User: The target is a DinB-like domain-containing protein from Comamonadaceae.

Target sequence: MVPDARTRIAIGTHETHLITEFLRGGVREWMLDIGTQALGEGPFRREPPTPLELENAIEHVENAVMPLLRQMPPGSQLVTADAPARELHRLVHEREAHGALLLIDDIEQVFNQLVAVSLGRPAASAGLPVRAEFAAYVLILRETMHHLGFASLTLLPVSSR

Starting minibinder: DHATEIFRVFVIRLIEAQLKNAPGGDGKRRKRLERDLAMVQKNHAKRLAQYKEYLGPEYVKELLEEIKRQ

Predicted structure:
């Protein structure tokens, strides 16, 4: 079965761009005022982020993405060329390729580890990058996929168009 | 999966515990904690109302039951 639409996500430093292309033609796009350095009160100030910083960022991302719930086509294929998504894929799958695919469950596991680190789990024992920009990327990606109902993310090959 | 909503409640509980364990000596810290608590409580209430509107009252009921189990 071929999806009726393909949605590309690009999470930048100050904006997130969603572009949906329909199989039968037509394009819809959204530009959201969220990014790895635009989380409401600016970038995360701590590494790892504090619980309050995470909550503020979650609220900011939810405010931006929840209105799209009634505008987005259900069941489109989510794709990205974002470099941090490749880092996340390496973290989850190490060196094994599974068609360049991340499931929402994979992303949620990483997000839950970031939350646990913010609550006091040592970052080294989690084997997890705690860089503020990576934490912000994972947060935005997870919240977007969760609220808009994307079950997976496909990484675009370097030469793919 | 209610992970985001459960986390928001944990943040509320964390701030509430900090307020109970700060016996009134640092007025600036107490005021900051009270402001942060009010903000997170407002966010929680707003999001529950939005979920009820978009996802229905059954979703909110299940969410509240899971929060209660935490």
């Amino acid at each position: 079965m071929v999806p009726d639409a393909r949605t590309r996500i690009a999470i930048g430093t100050h904006e997130t761009h969603l572009i949906t292309e329909f199989l039968r033609g037509g394009v819809r796009e959204w530009m959201l005022d969220i990014g790895t350095q635009a989380l409401g009160e600016g970038p995360f100030r701590r590494e790892p982020p504090t619980p309050l910083e995470l909550e503020n960022a979650i609220e900011h991302v939810e405010n931006a993405v929840m209105p799209l719930l009634r505008q987005m086509p259900p069941g489109s294929q989510l794709v990205t060329a974002d470099a941090p998504a490749r880092e996340l894929h390496r973290l989850v799958h190490e060196r094994e390729a599974h068609g360049a695919l991340l499931l929402i469950d994979d992303i949620e596991q990483v997000f839950n580890q970031l939350v646990a680190v913010s609550l006091g789990r040592p970052a080294a024992s989690a084997g997890l990058p705690v860089r503020a920009e990576f934490a912000a990327y994972v947060l935005i990606l997870r919240e977007t996929m969760h609220h808009l109902g994307f079950a997976s993310l496909t990484l675009l090959p370097v030469s793919s168009r | 999966d209610h992970a985001t909503e459960i986390f928001r409640v944990f943040v509320i509980r964390l701030i509430e515990a900090q307020l109970k364990n700060a016996p009134g000596g640092d007025g600036k810290r107490r005021k900051r904690l009270e402001r942060d608590l009010a903000m997170v409580q407002k966010n929680h209430a707003k999001r529950l109302a939005q979920y009820k509107e978009y996802l229905g009252p059954e979703y909110v009921k299940e969410l509240l039951e899971e929060i209660k189990r935490q």

Model: All structures and binding effects here are computed, not measured in a laboratory.

User: Is the binder variant F7Y+R8L worth synthesizing if my goal is tighter binding?

Model: No, it is predicted to bind worse. Binder F7 rests against target P51, L54, E55, I58 and V115, while binder R8 forms salt bridges with target E55, E59 and E62. The variant cannot be placed reliably. Burying a hydroxyl or losing the positive charge could each be responsible.

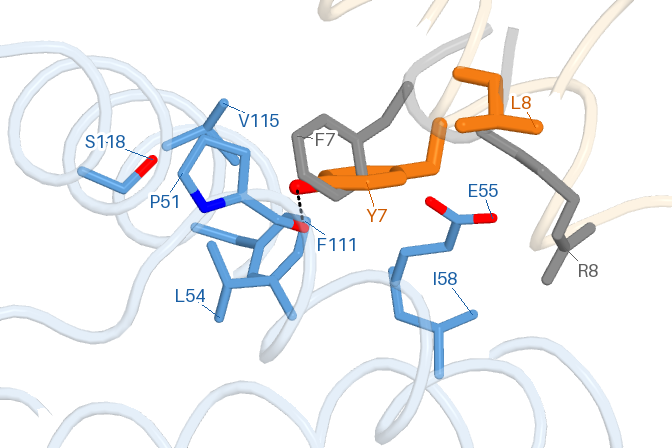
F7Y+R8L near target P51, L54, E55 and I58, with old side chains gray, new ones orange and target residues blue. Each close-up shows one of several predicted models, with close polar atoms joined by dashes; only those that persist from model to model count as bonds in the text.

User: Should T4P+E16Q go into the affinity-maturation round?

Model: Yes; it seems to boost predicted binding greatly. In the binder's first helix, T4 hydrogen-bonds to target R142 and E143, whereas P4 nestles against E143, H146 and H147. Binder A3 gains a backbone hydrogen bond to target R142 and contact with H146, and binder F7 reaches target F111. Proline suits helix starts and may settle this end. Binder position 16 has no lasting contact either way. Both substitutions enter the parent sequence.

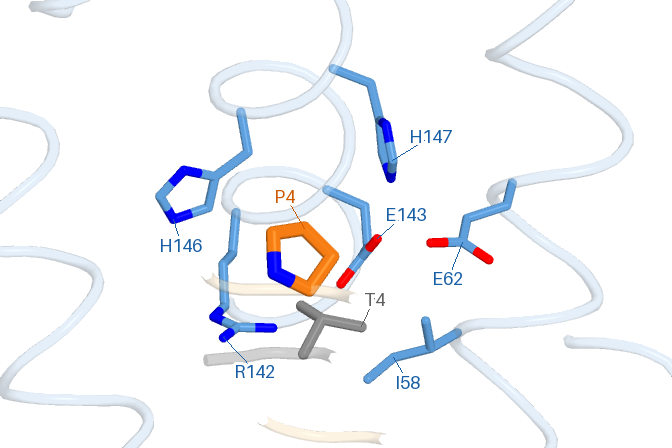
T4P beside target R142, E143, H146 and H147.

User: Tell me whether Q50M+Y54F gains or loses affinity.

Model: It loses much of its predicted affinity. In the binder's second helix, position 50 still meets target M66, and position 54 still meets target M66, P67 and R70, so the local contacts do not explain it. Farther away, binder A3 lets go of target R142 and H146, which may contribute.

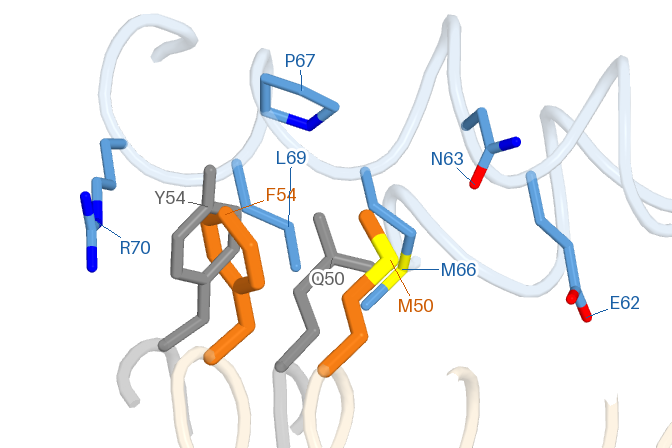
Q50M+Y54F with target M66, P67, L69 and R70.

User: Should D36N+N43Y be considered a gain-of-binding variant?

Model: No, modelled binding falls sharply. In the parent sequence, binder D36 lies against target L52 and binder N43 against target E59. The variant has no dependable bound arrangement. Tyrosine may be awkward beside that glutamate, but this step does not separate the substitutions.

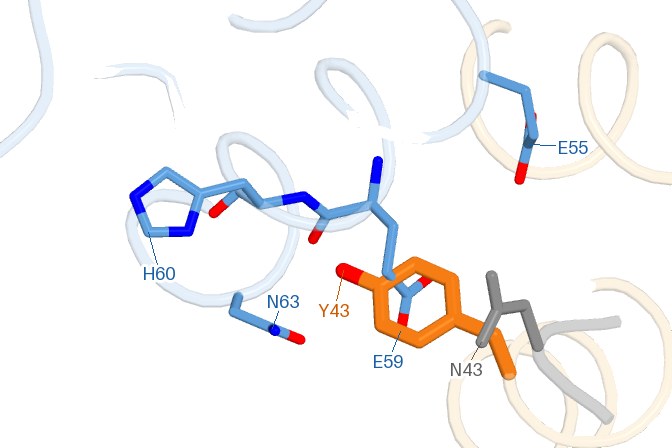
N43Y overlaid on the parent's pose, near target E55, E59, H60 and N63.

User: Indicate whether A3N+R8K raises, lowers, or preserves binding.

Model: It lowers predicted binding substantially. Binder K8 keeps arginine's salt bridges to target E55, E59 and E62. Binder N3, however, only grazes target H146, and the backbone hydrogen bond to target R142 passes to binder H2. Binder F7 also loses target F111, suggesting that the helix sits less snugly despite the conserved charge.

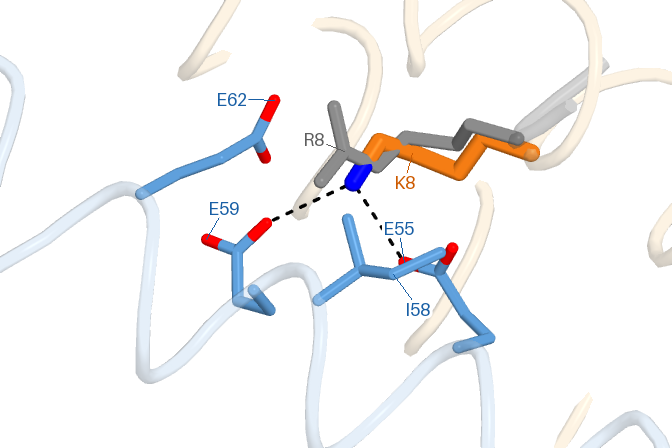
R8K among target E55, I58, E59 and E62.

User: Is A3T+L14W worth making for tighter binding?

Model: No, it is expected to bind far worse. Binder W14 keeps leucine's contact with target P51 and adds L119, but binder T3 merely brushes target R142 and H146, and binder F7 again loses target F111. Position 3 may need a small side chain, though neither replacement is tested alone.

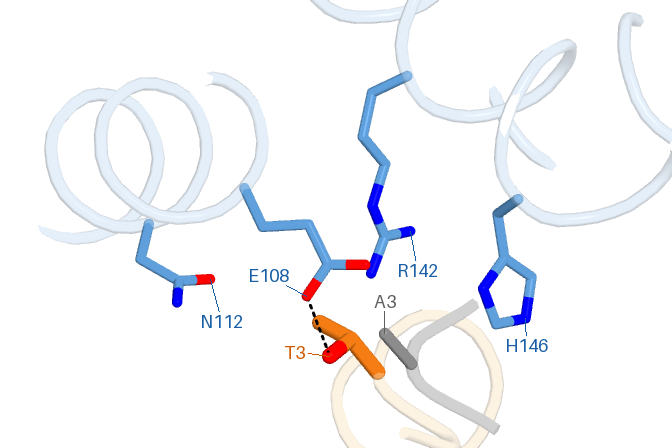
A3T near target E108, N112, R142 and H146.

User: Does R47S+E53R belong in the affinity-maturation round?

Model: No; it seems to undermine computed binding severely. Binder R47 forms salt bridges with target E59 and E62 and hydrogen-bonds to N63, while the short serine manages only a hydrogen bond to E62. Binder E53 pairs with target R70, and reversing its charge leaves a backbone hydrogen bond instead. Both substitutions remove complementary charges, a plausible cause, and binder A3 also loses its hold.

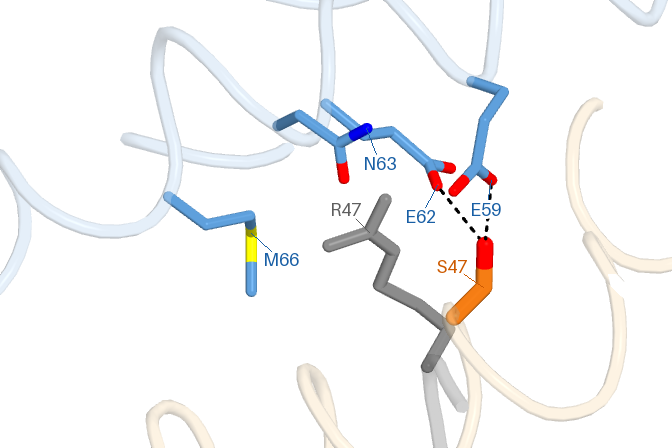
R47S facing target E59, E62, N63 and M66.

User: Does P4H+N43Y gain or lose affinity for the target?

Model: It is predicted to lose a great deal. No trustworthy pose emerges to show what replaces binder P4 against target E143, H146 and H147, or binder N43 against target E59. Both new rings are bulky, and either could disturb the fit.

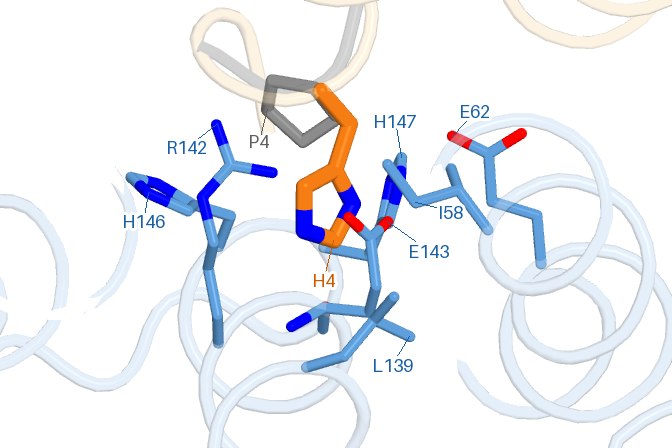
P4H overlaid on the parent's pose, beside target R142, E143, H146 and H147.

User: Does N43S+E66D count as a gain-of-binding variant?

Model: No, predicted binding is about the same, so the parent sequence stays. Binder S43 hydrogen-bonds to target E59 where asparagine leans on it, and binder K46 regains a hydrogen bond to target N63. Binder position 66, in the third helix, makes no persistent contact before or after. A small polar residue seems acceptable at 43.

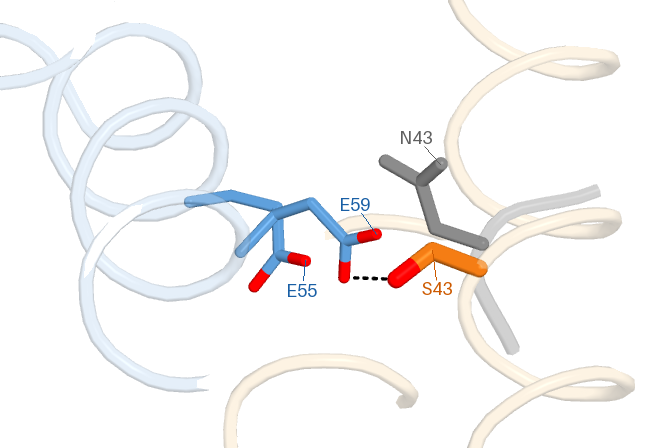
N43S next to target E55 and E59.

User: Does P4T+N43S raise, lower, or preserve binding?

Model: It lowers modelled binding steeply. Binder T4 recovers its hydrogen bonds to target R142 and E143, but the contacts gained by binder A3 disappear, as does that between binder F7 and target F111. Binder S43 bonds to target E59 as in the previous, neutral step, so losing proline is the likely cause. Seating the neighboring residues apparently matters more than threonine's own hydrogen bonds.

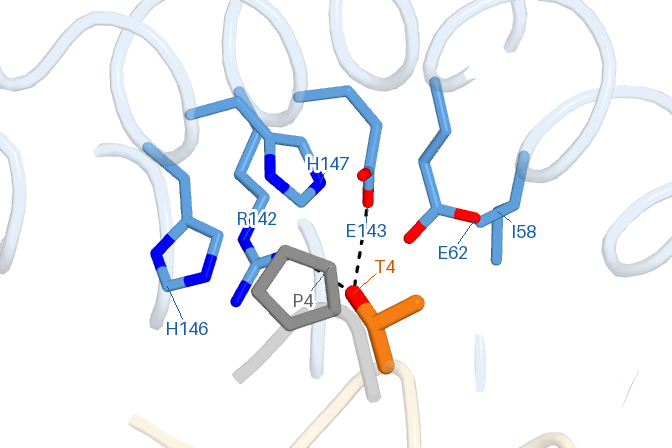
P4T with target R142, E143, H146 and H147.

User: If I want tighter binding, is P4R+Q50F worth synthesizing?

Model: No, the prediction is much weaker binding, with no reliable placement. The variant replaces compact binder P4 with a long cation near target R142, and puts an aromatic ring where binder Q50 meets target M66. The result fits a preference for proline, although Q50F may contribute.

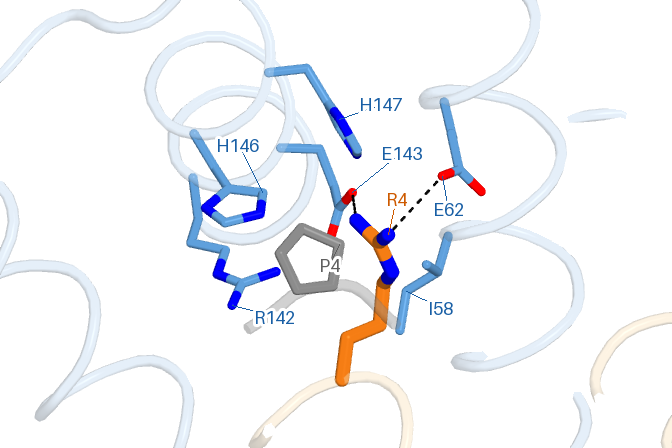
P4R near target E62, R142, E143 and H146.

User: Should F7L+D36A go forward into affinity maturation?

Model: No; it seems to weaken predicted binding badly, and the new contacts are uncertain. Binder F7 spans target P51, L54, E55, I58, F111 and V115, a mostly nonpolar patch that leucine may underfill. Shortening binder D36 could also cost contact with target L52.

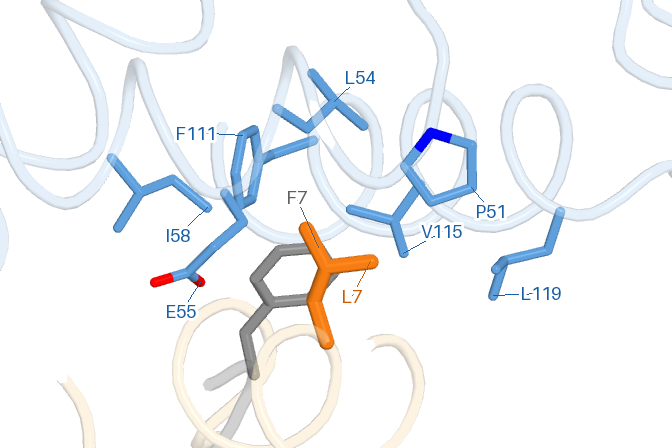
F7L amid target P51, L54, I58, F111 and V115.

User: Tell me whether V40H+N43R gains or loses affinity.

Model: It loses heavily in predicted affinity. Binder V40 and N43 lie against target E55 and E59, respectively. Arginine looks suited to that acidic surface, yet the pair yields no convincing complex. Crowding by two larger neighbors is possible, but there are no contacts to confirm it.

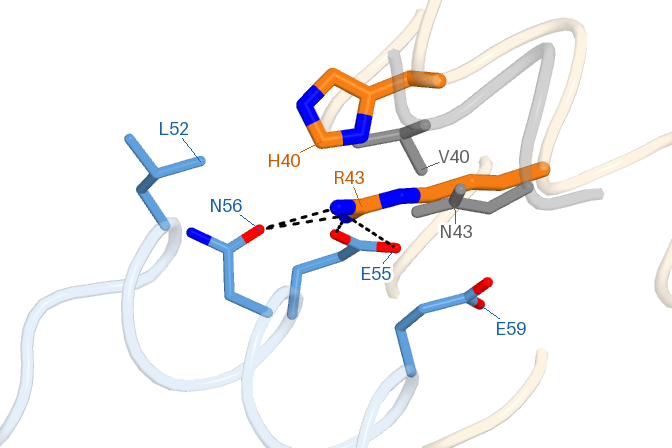
V40H+N43R opposite target L52, E55, N56 and E59.

User: Should M39R+N43V be considered a gain-of-binding variant?

Model: Yes, it is predicted to gain binding. Binder M39 scarcely reaches target L52 and N56, whereas R39 forms salt bridges with target E41 and E59 and hydrogen-bonds to N56. Binder V43 keeps the contact with target E59. Binder R8, K46 and R47 give up their salt bridges to that glutamate, while R47 adds contact with target M66. The new polar network plausibly outweighs those losses, though valine may help too. Both substitutions join the parent sequence.

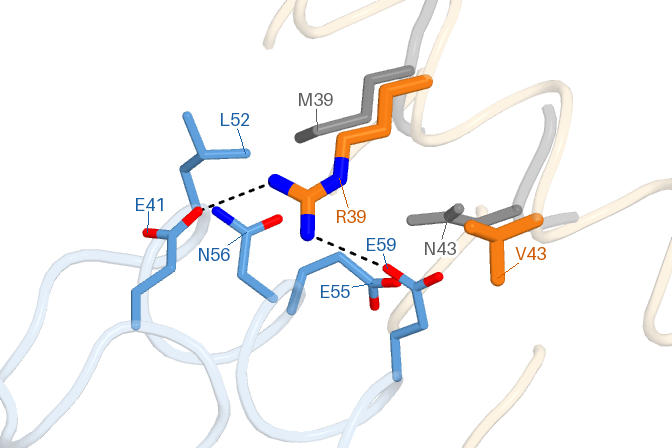
M39R+N43V with target E41, N56 and E59.

User: Indicate whether F7L+F10K raises, lowers, or preserves binding.

Model: It lowers computed binding greatly. Binder L7 retains target P51, L54, E55 and V115 but misses I58 and F111. Binder F10 rests on target L119, which lysine hardly reaches, and binder A3 loses its contacts too. Reduced nonpolar packing at either position is a reasonable explanation.

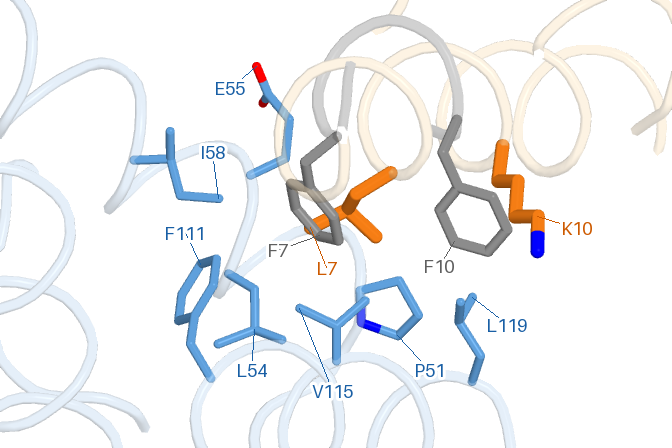
F7L+F10K near target I58, F111, V115 and L119.

User: Would F7P+L14I be worth making to tighten binding?

Model: No, it is expected to bind far more weakly, and its position on the target is unresolved. Proline removes binder F7's aromatic ring and, deeper into the helix than position 4, probably disrupts backbone hydrogen bonding. The effect of changing binder L14, which touches target P51, cannot be separated out.

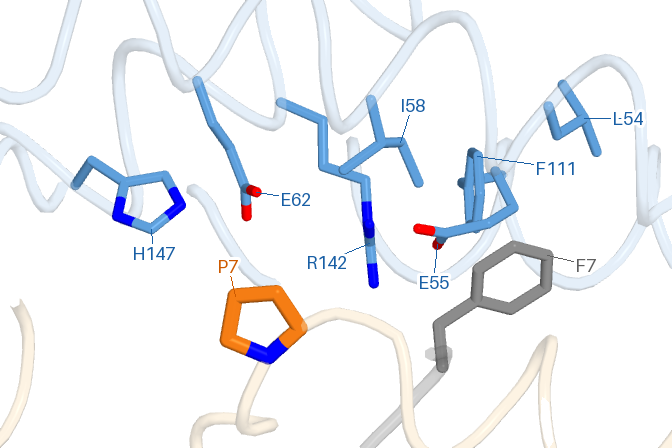
F7P overlaid on the parent's pose, among target L54, E55, I58 and F111.

User: Should R39L+V43R go into the affinity-maturation round?

Model: Optional; predicted binding seems unaffected, and the parent sequence is kept. Binder L39 drops arginine's links to target E41, N56 and E59. Binder R43 still touches target E59 and adds a salt bridge to E55 and a hydrogen bond to N56. Binder R8, K46 and R47 also pair with target E59 again. These changes appear to offset each other, and they suggest that arginine at 43 is tolerable, depending on its neighbors.

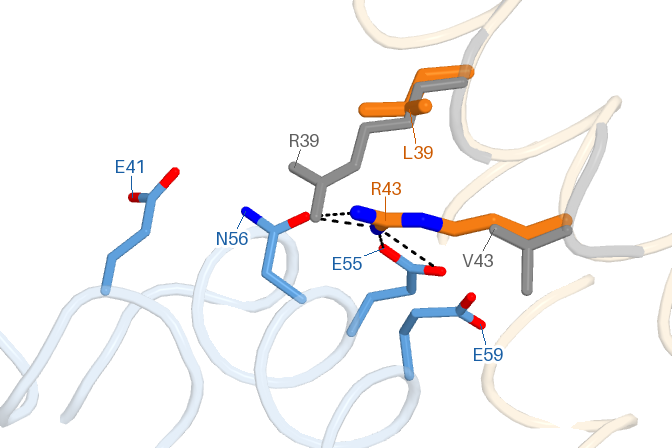
R39L+V43R beside target E41, E55, N56 and E59.

User: Which design comes out best overall?

Model: The one carrying T4P+E16Q+M39R+N43V. It is predicted to bind far better than the start, with a confidently modelled interface.

Final sequence: DHAPEIFRVFVIRLIQAQLKNAPGGDGKRRKRLERDLARVQKVHAKRLAQYKEYLGPEYVKELLEEIKRQ

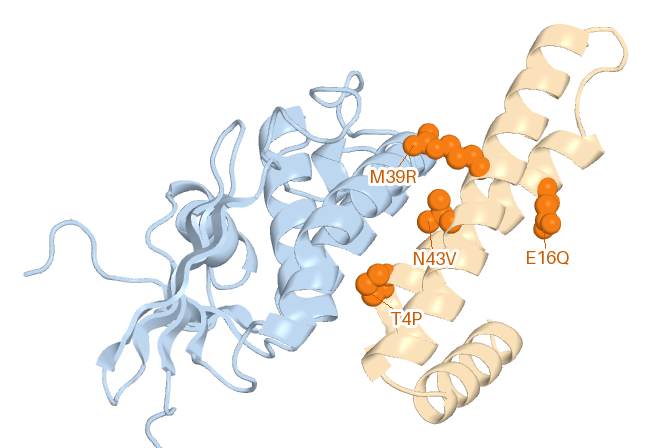
The final complex, with the target pale blue, the binder pale orange and the side chains of T4P+E16Q+M39R+N43V as orange spheres.

User: What does this target want from a binder?

Model: In the binder's first helix, the predictions favor a small A3 and a rigid P4 against target R142, E143, H146 and H147. They also favor binder F7 filling the patch around target L54, I58, F111 and V115, with nonpolar binder F10, V11 and L14 covering target L119 and P51.

The target's acidic face favors long, positive side chains: binder R8 toward target E55 and E62, binder R47 toward target E62, and an arginine at binder 39 or 43 within reach of target N56. Beside binder R39, a compact valine suits position 43. Farther along, binder Q50, Y51 and Y54 surround target M66, and binder E53 meets target R70.

The predictions argue against replacing binder P4 or F7, enlarging A3, removing the charge at 8 or 47, placing tyrosine at 43, or making 50 and 54 less polar together. Because the substitutions come in pairs, these single-position preferences remain inferences, with proline at 4 the best supported.